# Tuning a minibinder against an archaeal RelE/ParE toxin

The starting design is a 93-residue minibinder that lays one strand and one helix against its target, an archaeal RelE/ParE family toxin from a type II toxin-antitoxin system. All structures and effects described here come from computational prediction and assessment of the interface, not from measurement.

Target: MVISQVVWSDKFRKEVTKIKDNKLKEKLQKPIENIIDSPELGKPLRYDLKGERTIYIKPYRLIYAYQGTVLYLLRFEHRKEVYK

Starting binder: QRYRYRYYRYYYLYRDGRRYYYRLRAARDEDGSIIVLAEDEDGNEVTITFKRIDDDGEIPPTIDADLTPPFAHIGLRDLARIYWNFEFHDFDQ

Predicted complex (target, then binder):
């Protein structure tokens, strides 16, 4: 399966824009490139039936989904705010 | 002139045993879209638009991967990297 479009949600964009640490911003690039190539890499969220998946980028997680050839970048948030 | 290209960088990729080298210049449109002018080594140019709609909860920026020769080697992964660097990093350095 080949992703042909990436949608950068306003929430995701705003969360990343608030990051002041440019090195952290740079660390996000490779995971995003990886899920464009292989969107099934992230773990499905356990209690979410919306098809959302997550990639851990310590200490944060990236939350995304895909449908057909479209990848949706949804949220970028600190992991312990959502655990369990 | 309305698009003041205040920053540029070079983008390198390796495809099909060849190295490709592009000079990129970027500007932000009034609606928040990022307009990238890409120039290859032969002087060919293409405009790549990363469209944005400036309203919370509306259609977010999208990236499409439909470039044609001589720019067809630039794939979606390359476009995402280009978008990221202009959207989330300071253009000044």
């Amino acid at each position: 399966m080949v992703i042909s479009q990436v949608v950068w949600s306003d929430k995701f964009r705003k969360e990343v824009t608030k990051i002041k640490d440019n090195k952290l911003k740079e660390k996000l690039q490779k995971p995003i490139e990886n899920i464009i190539d292989s969107p099934e890499l992230g773990k499905p969220l356990r209690y979410d039936l919306k098809g959302e998946r997550t990639i851990y980028i310590k200490p944060y997680r990236l939350i995304y989904a895909y449908q057909g050839t479209v990848l949706y970048l949804l949220r970028f948030e600190h992991r312990k705010e959502v655990y369990k | 002139q309305r698009y003041r290209y205040r920053y540029y960088r070079y983008y390198y990729l390796y495809r099909d045993g060849r190295r490709y080298y592009y000079r990129l210049r970027a500007a932000r449109d009034e609606d928040g879209s990022i307009i990238v002018l890409a120039e290859d080594e032969d002087g060919n140019e293409v405009t790549i638009t990363f469209k944005r709609i400036d309203d919370d909860g509306e259609i977010p920026p999208t990236i499409d991967a439909d470039l044609t020769p001589p720019f067809a080697h630039i794939g979606l992964r390359d476009l995402a990297r280009i978008y990221w660097n202009f959207e989330f990093h300071d253009f000044d350095q």

The binder's strand, around P60 to I63, runs beside the target strand spanning Q5 to S9. The binder's helix, including L76 to F88, lies across the target's W8 and neighboring helices. Each mutant is made from, and compared with, the baseline: the best binder so far.

## 1. What does R77Q do?

The binder's helical R77 touches target E33 and forms a salt bridge with target D37. With glutamine, predicted binding is much weaker, and the binder cannot be placed reliably. Losing a positive charge beside two acidic residues may hurt in this version of the design.

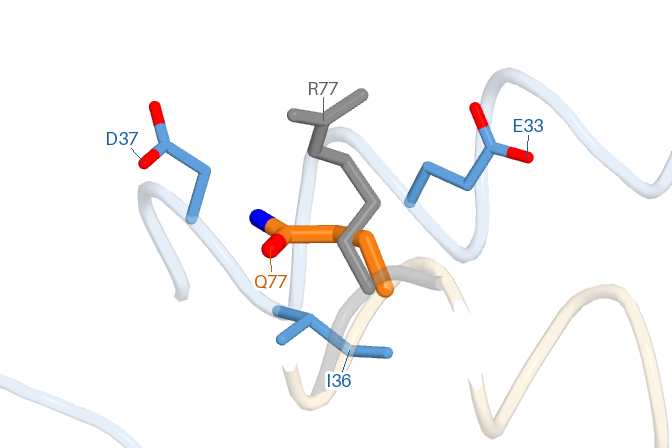
R77Q near target E33, I36 and D37, with the old side chain gray, the new one orange and target residues blue. Throughout, dashed lines are the polar contacts of just the one model drawn; the text goes by what most predictions agree on, which may be fewer bonds.

## 2. How does F88L fare?

Further along the helix, F88 rests against target W8, R13 and V16, and its backbone hydrogen-bonds to target K25. Computed binding drops sharply, leaving no dependable structure. Leucine is hydrophobic too, but probably cannot reproduce the ring's broad, flat surface.

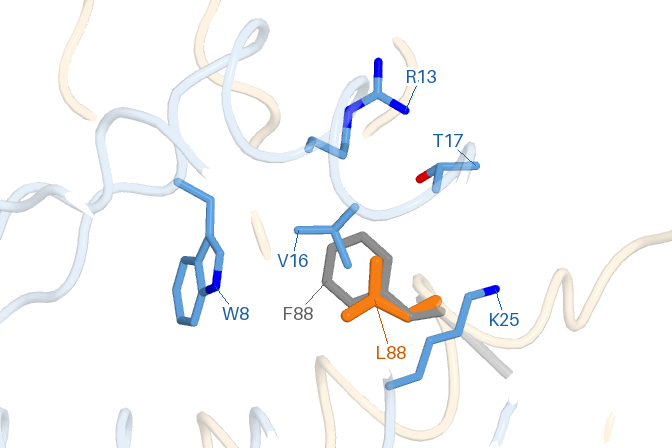
F88L among target W8, R13, V16 and K25.

## 3. What about L76V+F88L?

This mutant repeats F88L and shortens L76, which touches target I3, S4, V6 and I36. Predicted binding is weaker. The loss is smaller than with F88L alone, but the binder's placement is too uncertain for contacts to explain why.

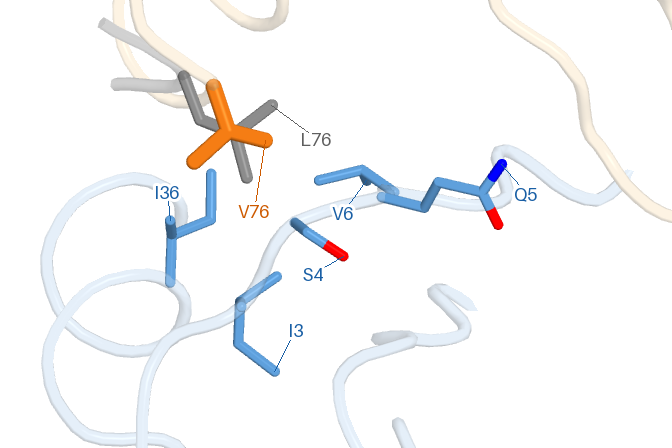
L76V beside target I3, S4, V6 and I36.

## 4. What comes of R77Q+F88I?

Glutamine again replaces the arginine paired with target D37, while isoleucine replaces the ring against target W8, R13 and V16. Computed binding falls steeply, with no trustworthy arrangement to inspect. Either mutation could contribute, and the starting design remains the baseline.

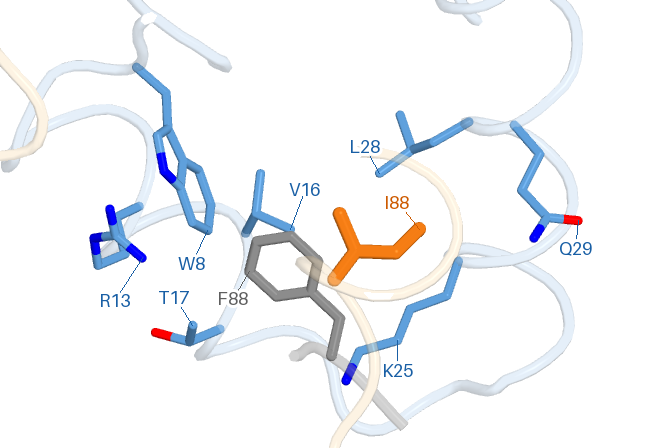
F88I with target W8, R13, V16 and K25.

## 5. How does L76I+R77Q compare?

These helix neighbors meet different surfaces: L76 the target's hydrophobic I3, V6 and I36, and R77 its acidic E33 and D37. Predicted binding is stronger, and this becomes the baseline.

I76 touches target S4, Q5, V6 and I36, while Q77 hydrogen-bonds to target D37 and the E33 backbone. Binder D92 gains a salt bridge with target K25, though binder N85 loses its bond to target Q29. Since R77Q alone does badly, its effect appears to depend on its surroundings.

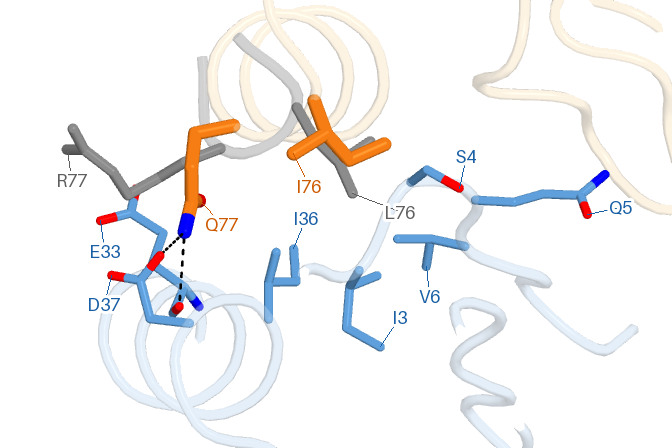
L76I+R77Q facing target S4, V6, E33, I36 and D37.

## 6. What happens with F88W?

In this baseline, F88 lies against target R13 and V16. Tryptophan makes predicted binding far weaker, and the complex is uncertain. With smaller residues also faring poorly, the site seems to select for shape as well as hydrophobicity.

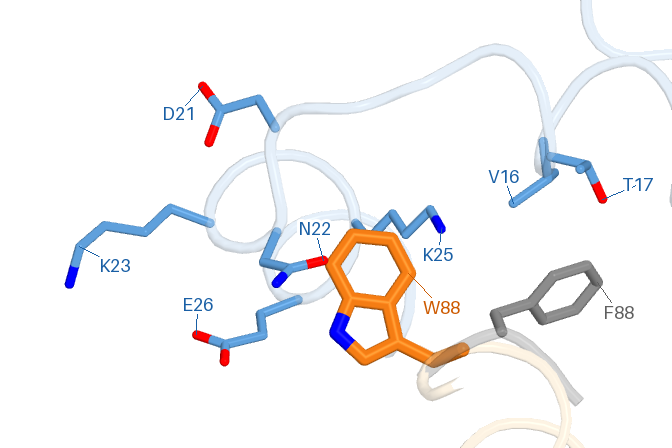
F88W laid onto the earlier design's pose, near target V16, T17, N22 and K25.

## 7. What does P61V change?

P61, in the binder's strand, now only grazes target V6. Computed binding goes up, and valine is kept.

V61 forms a backbone hydrogen bond with target W8 and touches both W8 and R13. Binder I59, I63 and A65 gain backbone bonds to the target too. Proline lacks the backbone NH used in strand pairing, so valine probably lets the strands align better.

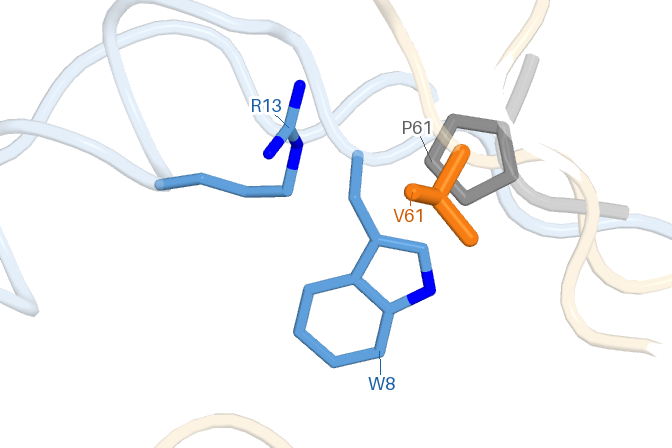
P61V beside target W8 and R13.

## 8. Where does D64G+Y83R lead?

The strand's D64 brushes target S4 and Q5, and the helix's Y83 leans on target W8. Predicted binding is much weaker, without a reliable structure. Glycine may loosen the strand, or arginine may be repelled by target R13; the two effects cannot be separated.

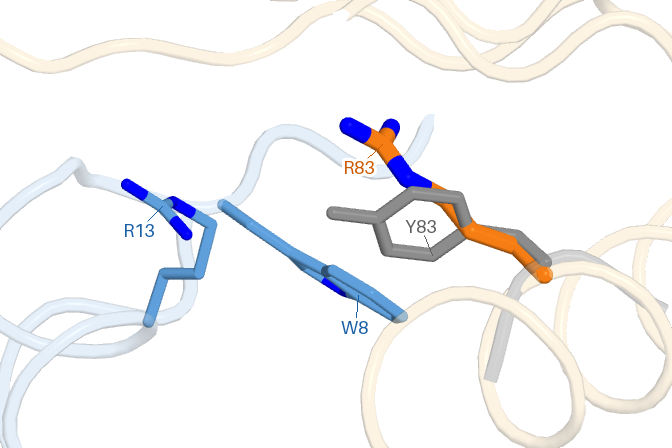
Y83R near target W8 and R13.

## 9. What follows from I76L+D92N?

I76, which touches target S4, V6 and I36, reverts to leucine. The loop residue D92, which touches target T17 and pairs with target K25, loses its charge. Predicted binding strengthens, and both mutations join the baseline.

L76 additionally reaches target I3 and Q5, and N92 hydrogen-bonds to the target's T17 backbone. Binder W84 and N85 regain hydrogen bonds, while Q77 loses its bond to target D37. The helix may sit better, though neither mutation can be credited alone. Evidently Q77 does not require isoleucine beside it.

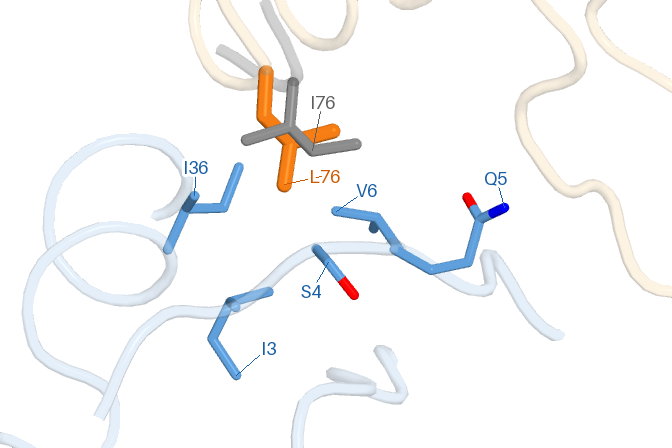
I76L against target I3, S4, Q5, V6 and I36.

## 10. What is the effect of P60S+V61I?

P60 contacts target V7, while V61 pairs with target W8 and touches target R13. Computed binding is essentially unchanged, so the baseline stays. S60 scarcely reaches V7 and I61 loses the backbone bond, but a salt bridge from binder E87 to target R13 may compensate.

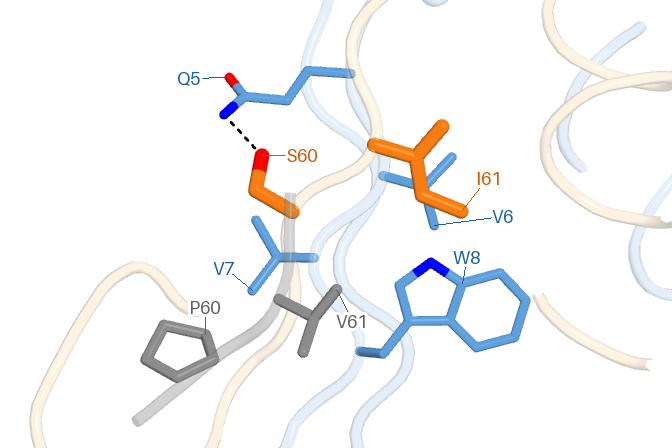
P60S+V61I along target Q5 to W8, with the old binder laid onto the new pose.

## 11. How does R52I+Y83F turn out?

R52, on another binder strand, sits near the similarly charged target R13, and Y83 touches target W8. Computed binding goes down. The charge repulsion disappears and F83 still meets W8, but binder L76 loses target Q5 and binder N92 loses its bond to target T17. Those distant losses may outweigh any relief.

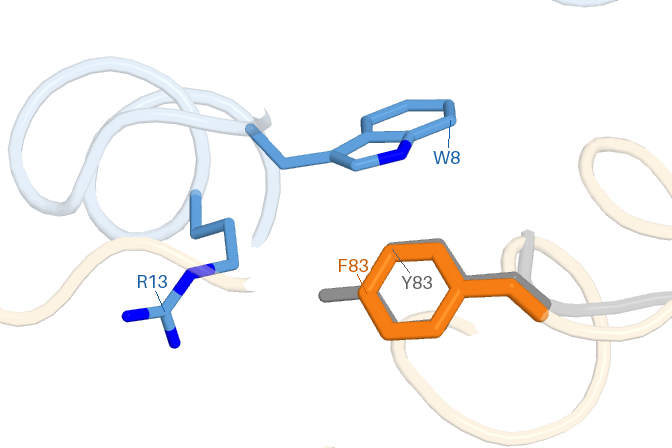
Y83F next to target W8 and R13.

## 12. What does W84Y+F88W do?

W84 nestles among target F12, V16, L28, Q29 and I32 and hydrogen-bonds to the K25 backbone; F88 covers target R13 and V16. Predicted binding is far weaker, with no dependable placement. F88W already does badly alone, so this says little about tyrosine at 84.

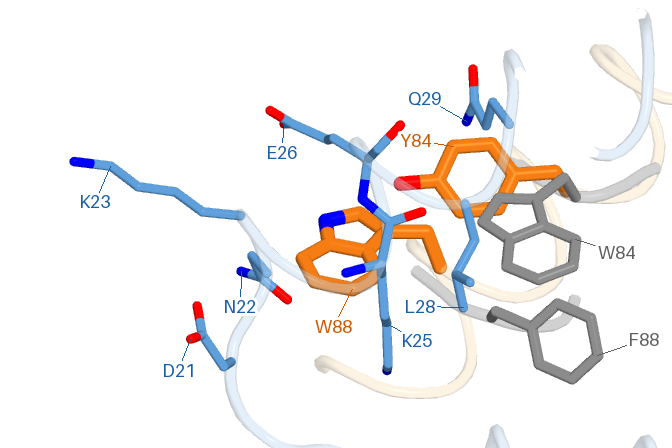
W84Y+F88W laid onto the earlier design's pose, near target N22, K25, L28 and Q29.

## 13. And F88G+N92L?

This mutant removes the ring facing target R13 and V16 and the amide bonded to target T17. Computed binding plunges, and the binder's position is unresolved. Losing the ring is a plausible cause, given the other mutants at 88, although N92L may contribute.

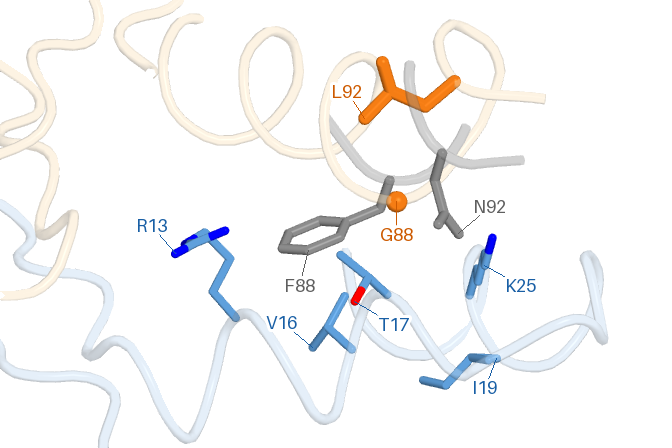
F88G+N92L around target R13, V16, T17 and K25.

## 14. How does P60Y+N85D fare?

P60 touches target V7, and the helix's N85 hydrogen-bonds to target Q29. Predicted binding is stronger, making this the baseline.

Y60 and D85 keep those contacts, although D85 sits near the negative target E26. Binder I59 exchanges its bond to target R13 for backbone pairing with target D10. Removing another proline may extend the paired strands, but neither mutation is tested alone.

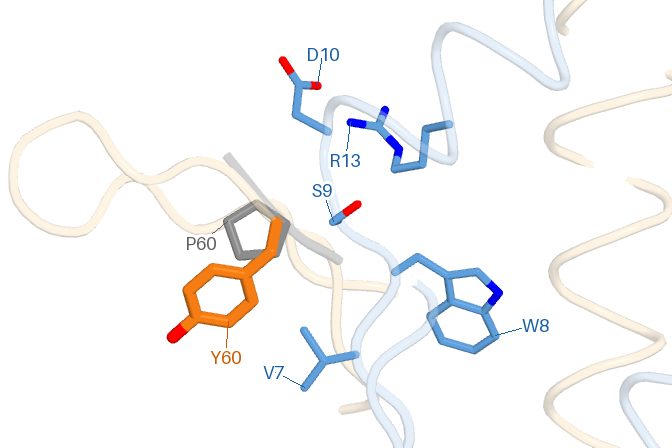
P60Y alongside target V7, W8, S9 and D10.

## 15. What happens with I63E+L76S?

I63 lies against target W8, with a backbone bond to target Q5, and L76 covers target I3 through V6 and I36. Computed binding declines. E63 and S76 hydrogen-bond to the target backbone at V6 and I3, respectively, which probably does not repay the lost hydrophobic contact.

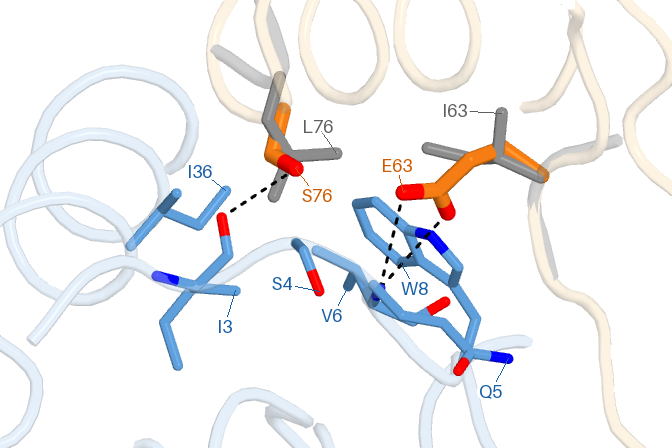
I63E+L76S near target I3, V6, W8 and I36.

## 16. What comes of T62A+A80L?

The strand's T62 hydrogen-bonds to target Q5 and the V6 backbone, while the helix's A80 sits against target W8. Predicted binding weakens greatly. A62 loses those bonds, and L80 extends to target I32 and E33. The missing bonds, extra bulk wedged under the helix, or both could be responsible.

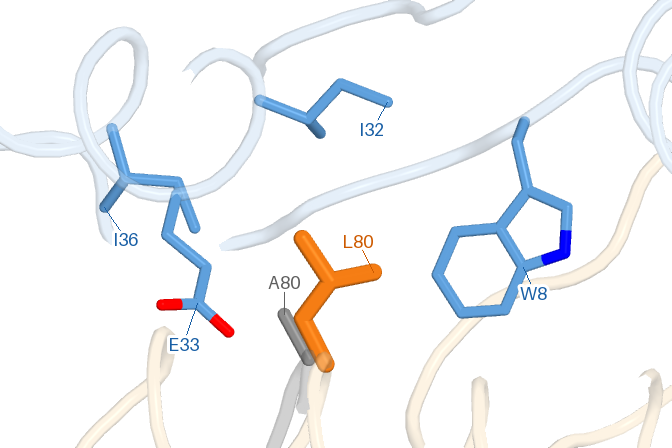
A80L among target W8, I32, E33 and I36.

## 17. How does I63L+F88Y compare?

I63 touches target W8, and F88 meets target R13, V16 and K25. Computed binding goes down sharply.

L63 pairs with target V6, and Y88 hydrogen-bonds to target W8 and the R13 backbone, but binder V61 loses its packing against W8 and R13. Accommodating the hydroxyl may disturb the interface, though the contacts do not clearly explain so large a loss.

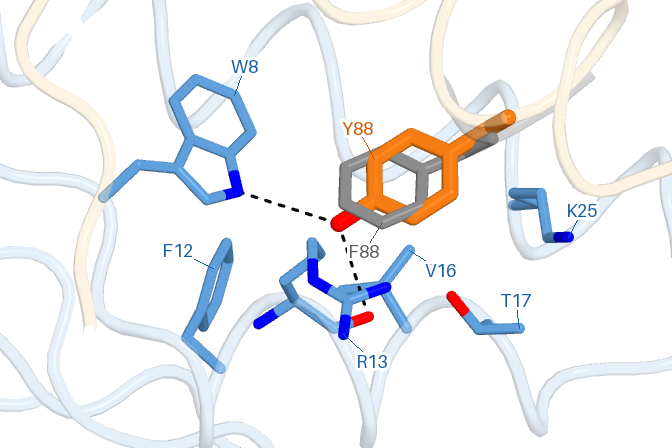
F88Y with target W8, R13, V16 and T17.

## What this target wants

The best design is mutant 14, which carries P60Y+P61V+R77Q+N85D+D92N relative to the start and has much stronger predicted binding.

Final binder: QRYRYRYYRYYYLYRDGRRYYYRLRAARDEDGSIIVLAEDEDGNEVTITFKRIDDDGEIYVTIDADLTPPFAHIGLQDLARIYWDFEFHDFNQ

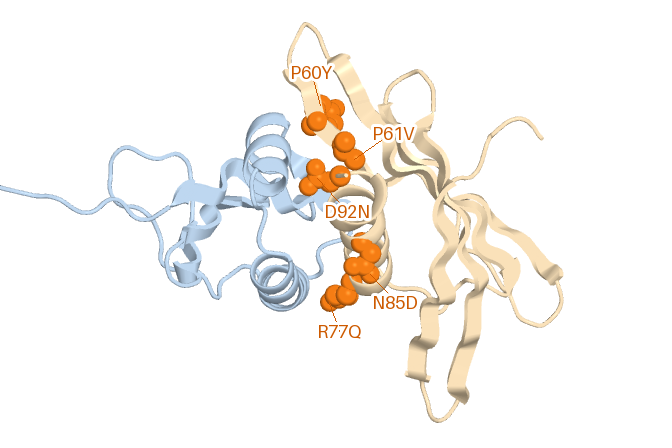
The final complex, with the target pale blue, the binder pale orange and side chains that differ from the start as orange spheres.

The predictions favor a binder strand that pairs with the target backbone at W8 and D10. Valine in place of proline at 61 is the only gain traced to a single mutation. The best strand also has tyrosine at 60, hydrogen-bonding threonine at 62 and hydrophobic isoleucine at 63.

On the binder's helix, they favor leucine at 76 against target I3, V6 and I36, and a small A80 and aromatic Y83 against target W8. Binder W84 fills the space between the target's helices. These preferences rest on paired mutations; the evidence is firmer for phenylalanine at 88, where every mutant with a replacement has weaker predicted binding.

Around this core, the favored binder residues are polar: Q77 and R81 by target E33, D85 by target Q29, E87 by target R13 and N92 by target T17. Charge matching alone is a poor guide, since the best design gives up salt bridges and tolerates like charges nearby. The predictions argue against replacing F88, keeping proline at 61, making 63 and 76 polar together, or combining a bulky 80 with the loss of T62.